A nanobody against a bacterial glutaredoxin, one replacement at a time

The target is a glutaredoxin family protein from Bacillaceae. Proteins of this family are small and typically take part in thiol-disulfide redox chemistry. The binder is a nanobody, a single antibody domain that reaches its target mainly through three loops, CDR1, CDR2 and CDR3. Both structures and outcomes here were computed, not measured, so every statement about binding is a prediction.

Target sequence: MKEIMFYTRTQCPLCLKAKEALLIVQRDMQVSIKEIDIHSSDQLVERFGLMIPVVEYEGKVLQYGQIDPLKLQNQLK

Starting nanobody: EVQLVESGGGLVQAGGSLRLSCVASGIGPNLDEMAWYRQPPGNERDWVATIVNDRTAYADSVKGRFTVSRDNAKNTLYLQMNSLEPEDTATYYCWDIMKGIWGQGTLVTVSS

Residues are numbered sequentially along each chain as shown. The site on the target combines a helical stretch (E46, R47, F48, L50, M51) with a strand (K60, V61, L62, Y64). It is largely greasy, with charges at its edges. In the starting model, the binder's CDR2 covered the target's L50: T50, V52, R55 and A57 all packed there, and R55 also hydrogen-bonded to the backbone of L50. V52 reached M51 and Y64 as well, and N53 hydrogen-bonded to Y64. From CDR1, E33 packed on M51 and Y64 and hydrogen-bonded to Y64. In CDR3, I97 packed on M51, while M98 sat on V61 and Y64 and paired backbone to backbone with V61. Framework residue W47 touched E46. Each mutant below is compared with the parent, meaning the best design up to that point.

The first mutant carried V52->L, N53->G and I97->E, and it scored far below the parent. V52 and I97 had supplied greasy contacts around M51, and N53 a hydrogen bond to Y64. The model could not place the mutant reliably, so its new contacts are unknown. Glycine has no side chain with which to replace asparagine's hydrogen bond, which may have contributed. The parent was kept.

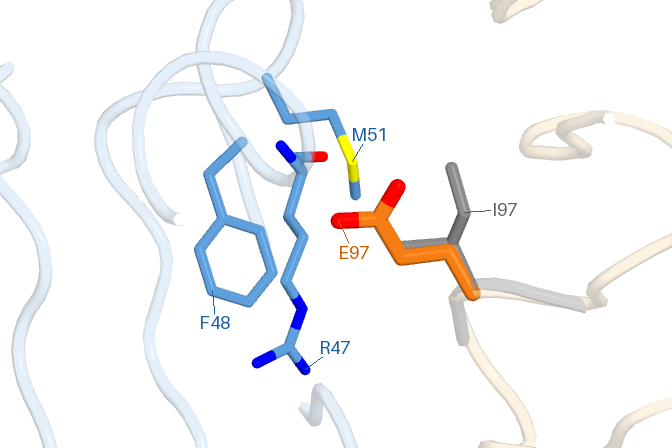
Binder replacement I97->E laid onto the parent's pose, with the old side chain in gray, the new one in orange and target residues R47, F48 and M51 in blue. Throughout, dashed lines are the polar contacts of just the one model drawn; only those that persist from model to model count as bonds in the text.

Next came R55->K, T56->N and M98->I, predicted to be strongly harmful. R55 had held the backbone of L50, T56 lay only at the edge of L50, and M98 filled the space by V61 and Y64. No dependable pose emerged. Isoleucine is greasy like methionine but shorter and branched, so it may fill that space less well; the three effects cannot be separated. The parent stayed in place.

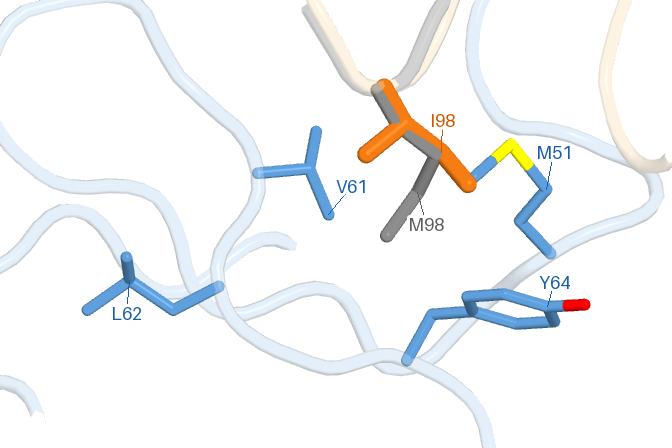
Binder replacement M98->I laid onto the parent's pose, near target residues M51, V61, L62 and Y64.

The mutant T50->S/R55->Q was also much less likely to bind, by the model. Both parent residues packed on L50, and R55 added its hydrogen bond to that residue's backbone. Serine lacks threonine's methyl group and glutamine is shorter than arginine and uncharged, so a thinner cover over L50 is a plausible reason. With the mutant's pose uncertain, it stays a guess, and the parent was unchanged.

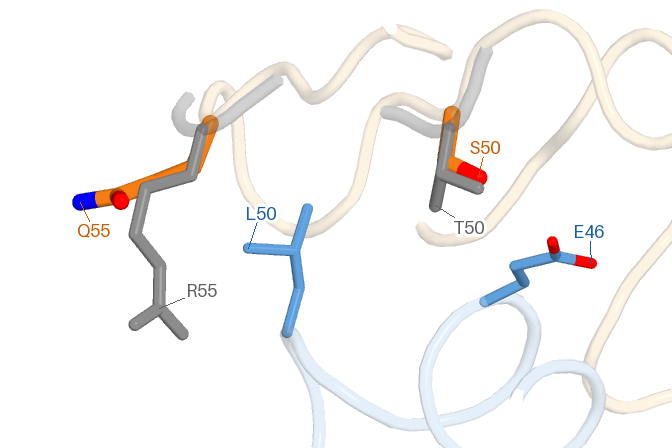
Binder replacements T50->S and R55->Q laid onto the parent's pose, beside target residues E46 and L50.

V52->G, R55->K and K99->Y were then combined, and the complex was predicted to be greatly destabilized. V52 had packed on L50, M51 and Y64, R55 had gripped L50, and K99 had only grazed the target's K60. Glycine removes the whole side chain from the middle of a greasy patch, the likeliest single cost here, though the model offered no trustworthy pose to confirm it. The parent carried on.

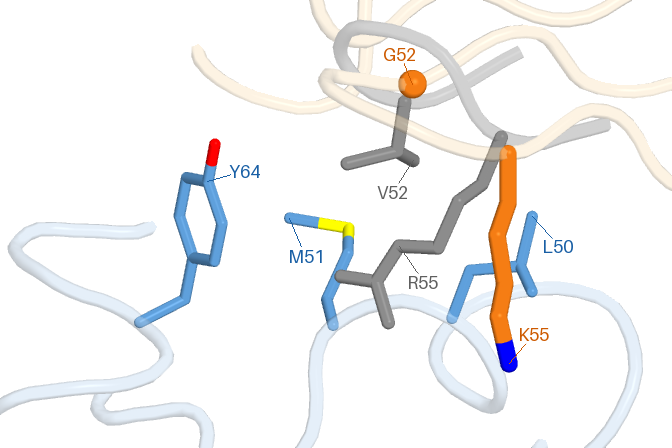
Binder replacements V52->G and R55->K laid onto the parent's pose, with target residues L50, M51 and Y64.

The pair V52->L/I97->E came without the N53 replacement seen earlier, and it too scored far below the parent. N53->G was therefore not needed for that earlier failure. One possibility is that E97 brought a second negative charge close to E33, since residues 33 and 97 both packed on M51 in the parent. The mutant's own arrangement could not be resolved, and the parent remained.

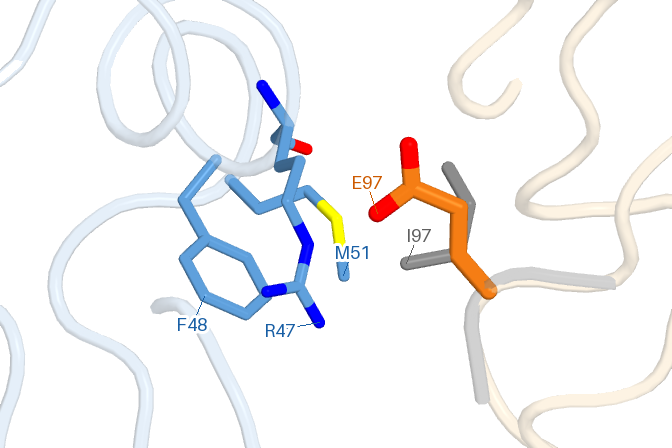
Binder replacement I97->E laid onto the parent's pose, with target residues R47, F48 and M51.

V52->A/A57->G trimmed two CDR2 side chains, and the prediction was sharply harmful. V52 had covered L50, M51 and Y64, and A57 had packed on L50. Both replacements are smaller, so lost greasy surface is a reasonable explanation, although the modelled pose was too uncertain to show which loss mattered more. The parent was retained.

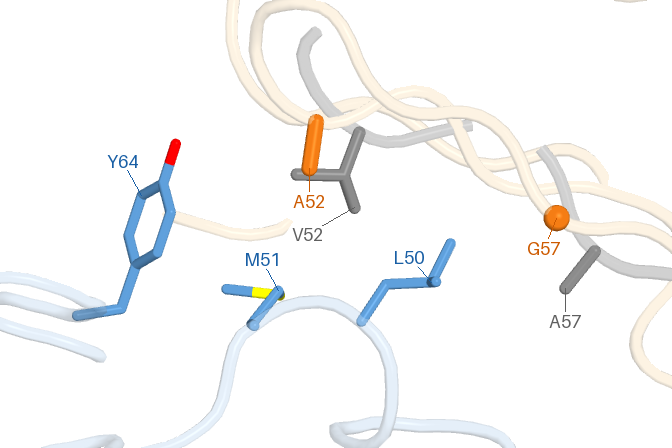
Binder replacements V52->A and A57->G, near target residues L50, M51 and Y64.

The mutant E33->N/I97->E/G100->A was predicted to stabilize the complex by a large margin, and it became the new parent. E97 now packed on R47, M51 and V61 and formed a salt bridge with R47, where I97 had touched only M51. N33 kept M51 but gave up Y64, and residue 100 had no steady contact before or after. Some contacts disappeared: V52 with M51, N53's hydrogen bond to Y64, and M98's backbone pairing with V61. The opposite charges of E97 and R47 probably helped, and E33->N may have mattered by removing a nearby negative charge, but no mutant isolates either.

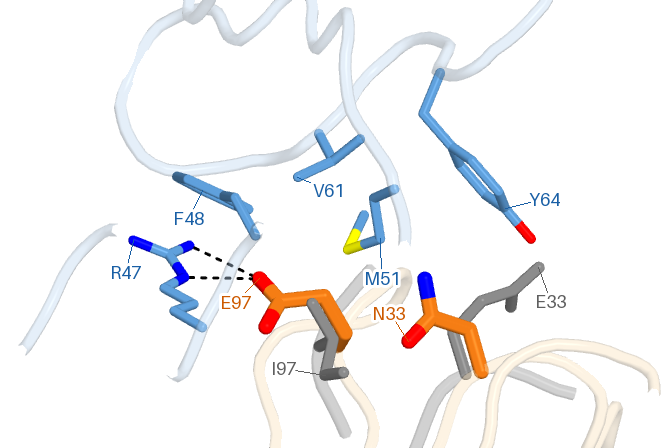
Binder replacements I97->E and E33->N, with target residues R47, F48, M51, V61 and Y64.

From this parent, A57->G/E97->Q was expected to be much weaker. A57 had packed on L50, and E97 had its salt bridge to R47. Glutamine is nearly the same size as glutamate but carries no charge, so it cannot make that salt bridge, which may explain much of the drop. A57->G came along with it, the pose was unreliable, and the parent held.

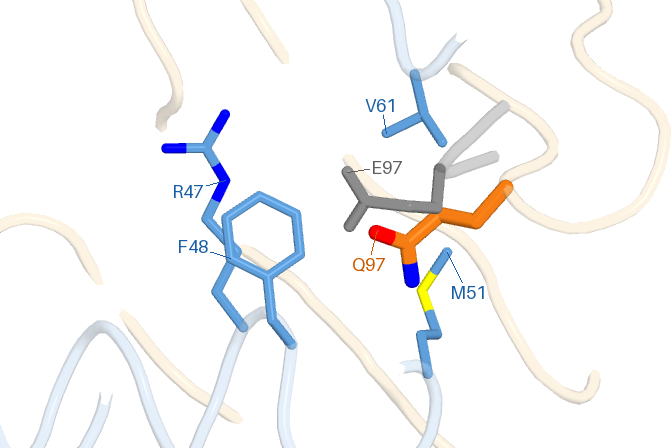
Binder replacement E97->Q, with target residues R47, F48, M51 and V61.

N33->L, N53->D and M98->G gave a mutant that ranked far below the parent, this time with a readable interface. L33 packed on both M51 and Y64, D53 gained a hydrogen bond to Y64, and V52 regained M51. On the other side, G98 merely brushed K60 and V61, where M98 had packed on V61 and Y64. The likely culprit is the missing methionine side chain, since the other two positions gained contacts. The parent was not replaced.

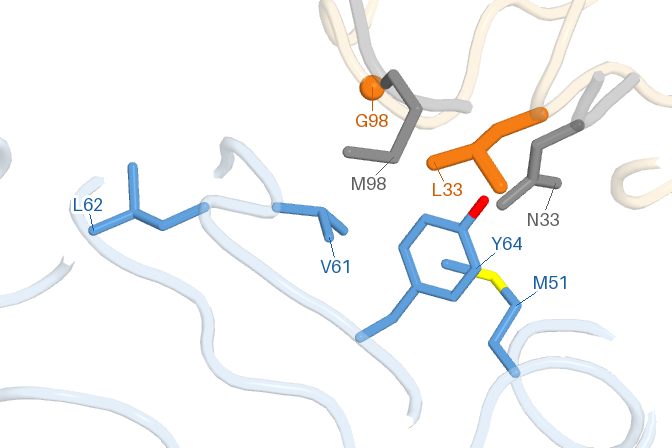
Binder replacements M98->G and N33->L, around target residues M51, V61, L62 and Y64.

With N33->R, V52->W and R55->I together, the modelled interface deteriorated badly. N33 had packed on M51, V52 on L50 and Y64, and R55 had held L50 by packing and a hydrogen bond. Tryptophan is far bulkier than valine and may not fit the same space. The mutant's contacts could not be read with confidence, and the parent stood.

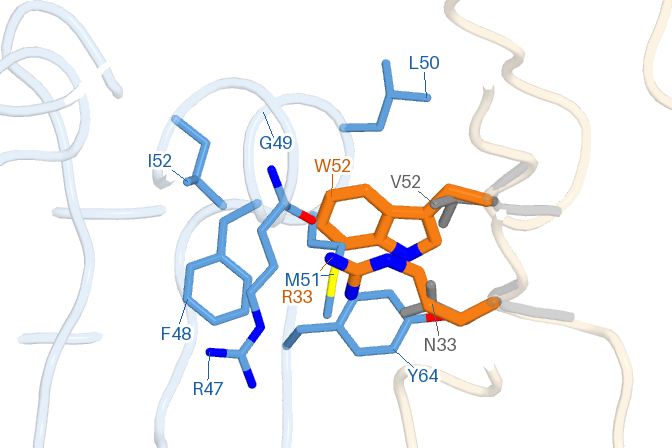
Binder replacements V52->W and N33->R laid onto the parent's pose, with target residues R47, F48, G49, L50, M51, I52 and Y64.

The mutant N33->S/E97->D was far less likely to bind, by the model. N33 had packed on M51, and E97 had bridged to R47 while touching M51 and V61. Aspartate keeps the negative charge on a shorter side chain, so it may not reach as well. Serine is also smaller than asparagine, and with no firm pose the blame cannot be divided. The parent was kept.

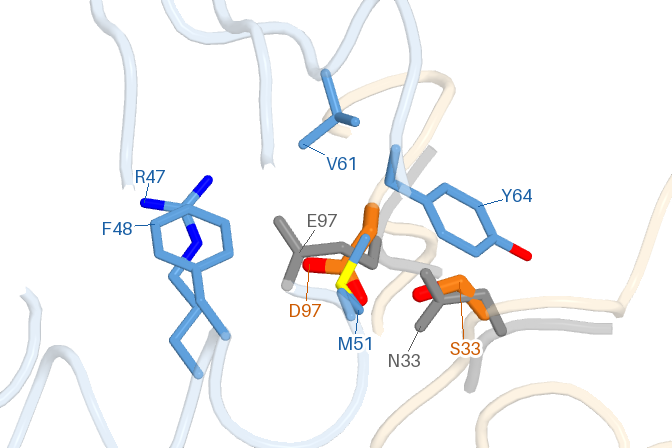
Binder replacements E97->D and N33->S, with target residues R47, F48, M51, V61 and Y64.

N33->V/V52->L was predicted to be helpful, a clear gain though smaller than the previous one, and it became the new parent. V33 packed on M51 and Y64, where N33 had reached only M51, and L52 covered L50, M51 and Y64, where V52 had met L50 and Y64. D32, itself unchanged, now packed on Y64 and hydrogen-bonded to it. More greasy surface against a greasy patch is the natural reading, but the two replacements share the credit.

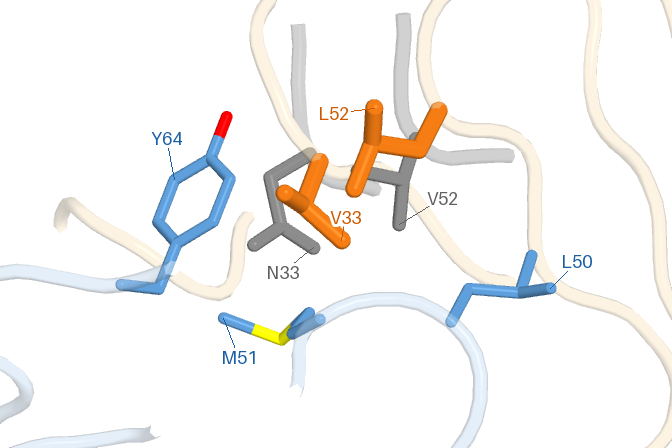
Binder replacements V52->L and N33->V, with target residues L50, M51 and Y64.

L52->P/R55->I followed, and the complex was predicted to be severely destabilized. L52 had spanned L50, M51 and Y64, and R55 had hydrogen-bonded to the backbone of L50. Proline restricts the backbone and could have disturbed the loop, while isoleucine cannot make the arginine's hydrogen bond. No solid pose was available to weigh one against the other, so the parent was unchanged.

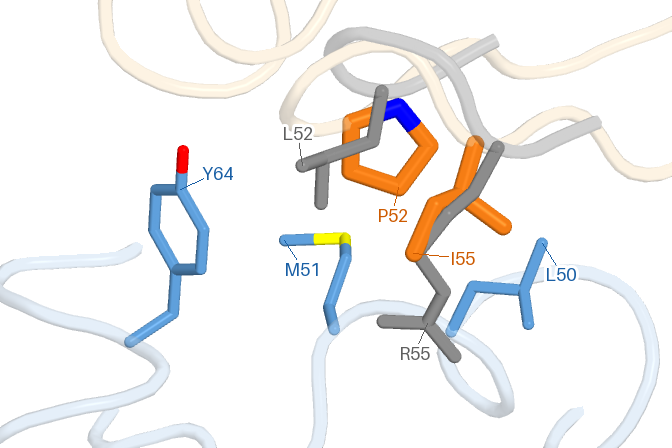
Binder replacements L52->P and R55->I, beside target residues L50, M51 and Y64.

In the mutant D32->E/L52->F/T56->D, all three residues lay in CDR1 or CDR2, and it scored far below the parent. D32 had both packed on and hydrogen-bonded to Y64, L52 had covered the greasy patch, and T56 had only skimmed L50. Glutamate is longer than aspartate and phenylalanine is bulkier than leucine, so a poorer fit is possible. The contacts that would settle it were not modelled reliably. The parent went forward.

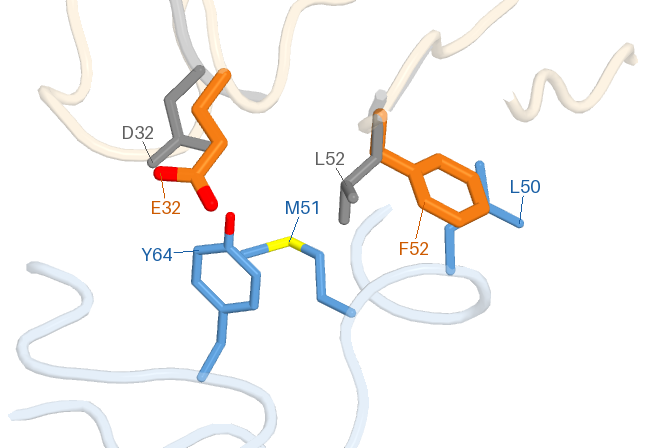
Binder replacements L52->F and D32->E laid onto the parent's pose, with target residues L50, M51 and Y64.

E97->Y/M98->E was predicted to be very harmful. E97 had its salt bridge to R47, and M98 packed on V61 and Y64. The mutant takes the negative charge from position 97 and puts one at position 98, where the parent had a greasy side chain against V61. That mismatch is a plausible cause, though the pose was not dependable. The parent remained.

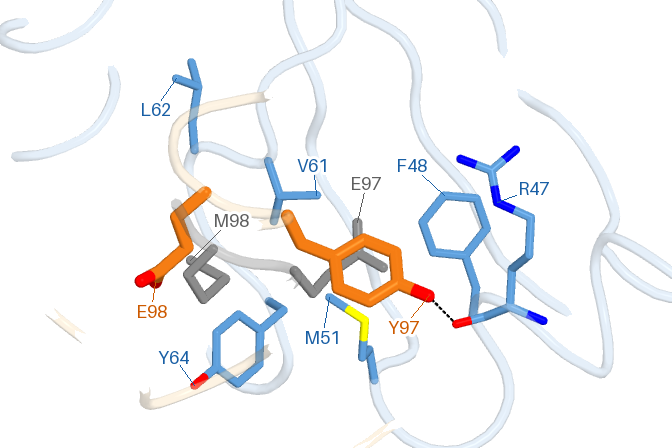
Binder replacements E97->Y and M98->E, with target residues R47, F48, M51, V61, L62 and Y64.

The mutant D32->N/R55->I again fell far short of the parent, but its interface could be read. N32 only grazed Y64, losing the hydrogen bond and the packing of D32. I55 still packed on L50 but without arginine's hydrogen bond to the backbone. Losing polar contacts at both positions may explain the drop, and the pairing does not show which loss cost more. The parent was retained.

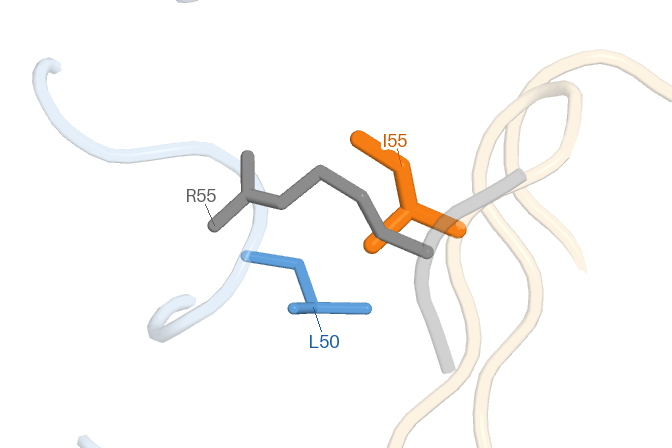
Binder replacement R55->I, beside target residue L50.

R55->Q/T56->S was predicted to be harmless, scoring about level with the parent. Q55 still packed on L50 but lacked the hydrogen bond to its backbone, and S56, like T56, only skimmed L50. Losing that hydrogen bond was evidently tolerable in this pairing, perhaps because glutamine, though uncharged, is still polar and long enough to cover L50. With no gain to carry forward, the parent stayed.

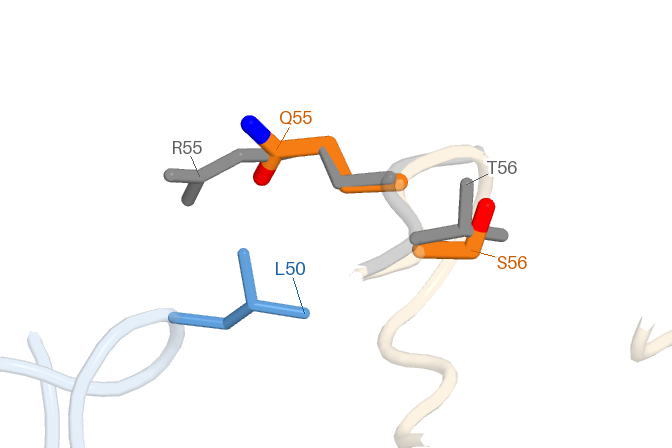
Binder replacements R55->Q and T56->S, beside target residue L50.

The best design overall is therefore the N33->V/V52->L mutant, predicted to be far better than the starting nanobody. It differs from the start by E33->V, V52->L, I97->E and G100->A.

Final nanobody: EVQLVESGGGLVQAGGSLRLSCVASGIGPNLDVMAWYRQPPGNERDWVATILNDRTAYADSVKGRFTVSRDNAKNTLYLQMNSLEPEDTATYYCWDEMKAIWGQGTLVTVSS

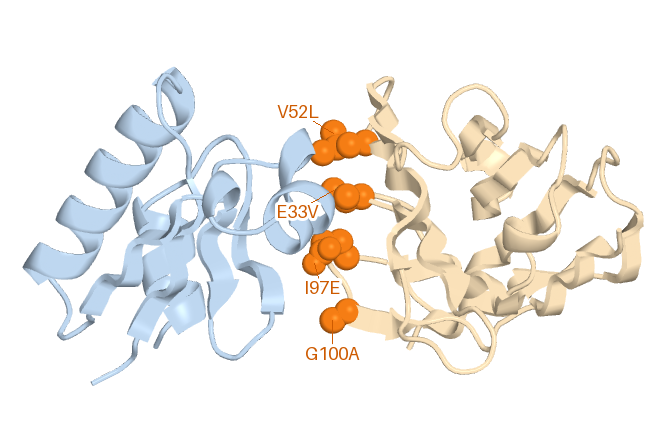
The whole modelled complex, target in pale blue and binder in pale orange, with the side chains that differ from the start as orange spheres.

What does this target want from a binder? The predictions favor greasy side chains over L50, M51 and Y64. Position 52 does this best as leucine, provided its surroundings suit: the same leucine failed twice beside I97->E while E33 was still present. Alanine, glycine, proline, phenylalanine and tryptophan there all belonged to failing mutants. At position 33, valine served well by touching M51 and Y64; leucine made the same contacts in a mutant that lost M98, so it has not had a fair test.

Near R47, the predictions favor glutamate at position 97, where it can form a salt bridge and also pack on M51 and V61. Glutamine, aspartate and tyrosine all appeared in much weaker mutants, always with a partner replacement. Position 98 seems to need methionine against V61 and Y64, as isoleucine, glycine and glutamate each came with a large drop, again never alone.

Around the edges, aspartate at position 32 is worth keeping for its contact with Y64. At position 55, arginine is a sound choice and glutamine can be tolerated, while lysine and isoleucine appeared only in failures. Small trims at positions 50 and 57, which pack on L50, also appeared only in failures. The main things to avoid are shrinking the side chains over the greasy patch, forcing in oversized ones, and putting a charge where M98 sits. Because nearly every mutant combined several replacements, these are leanings to test one at a time, not settled rules.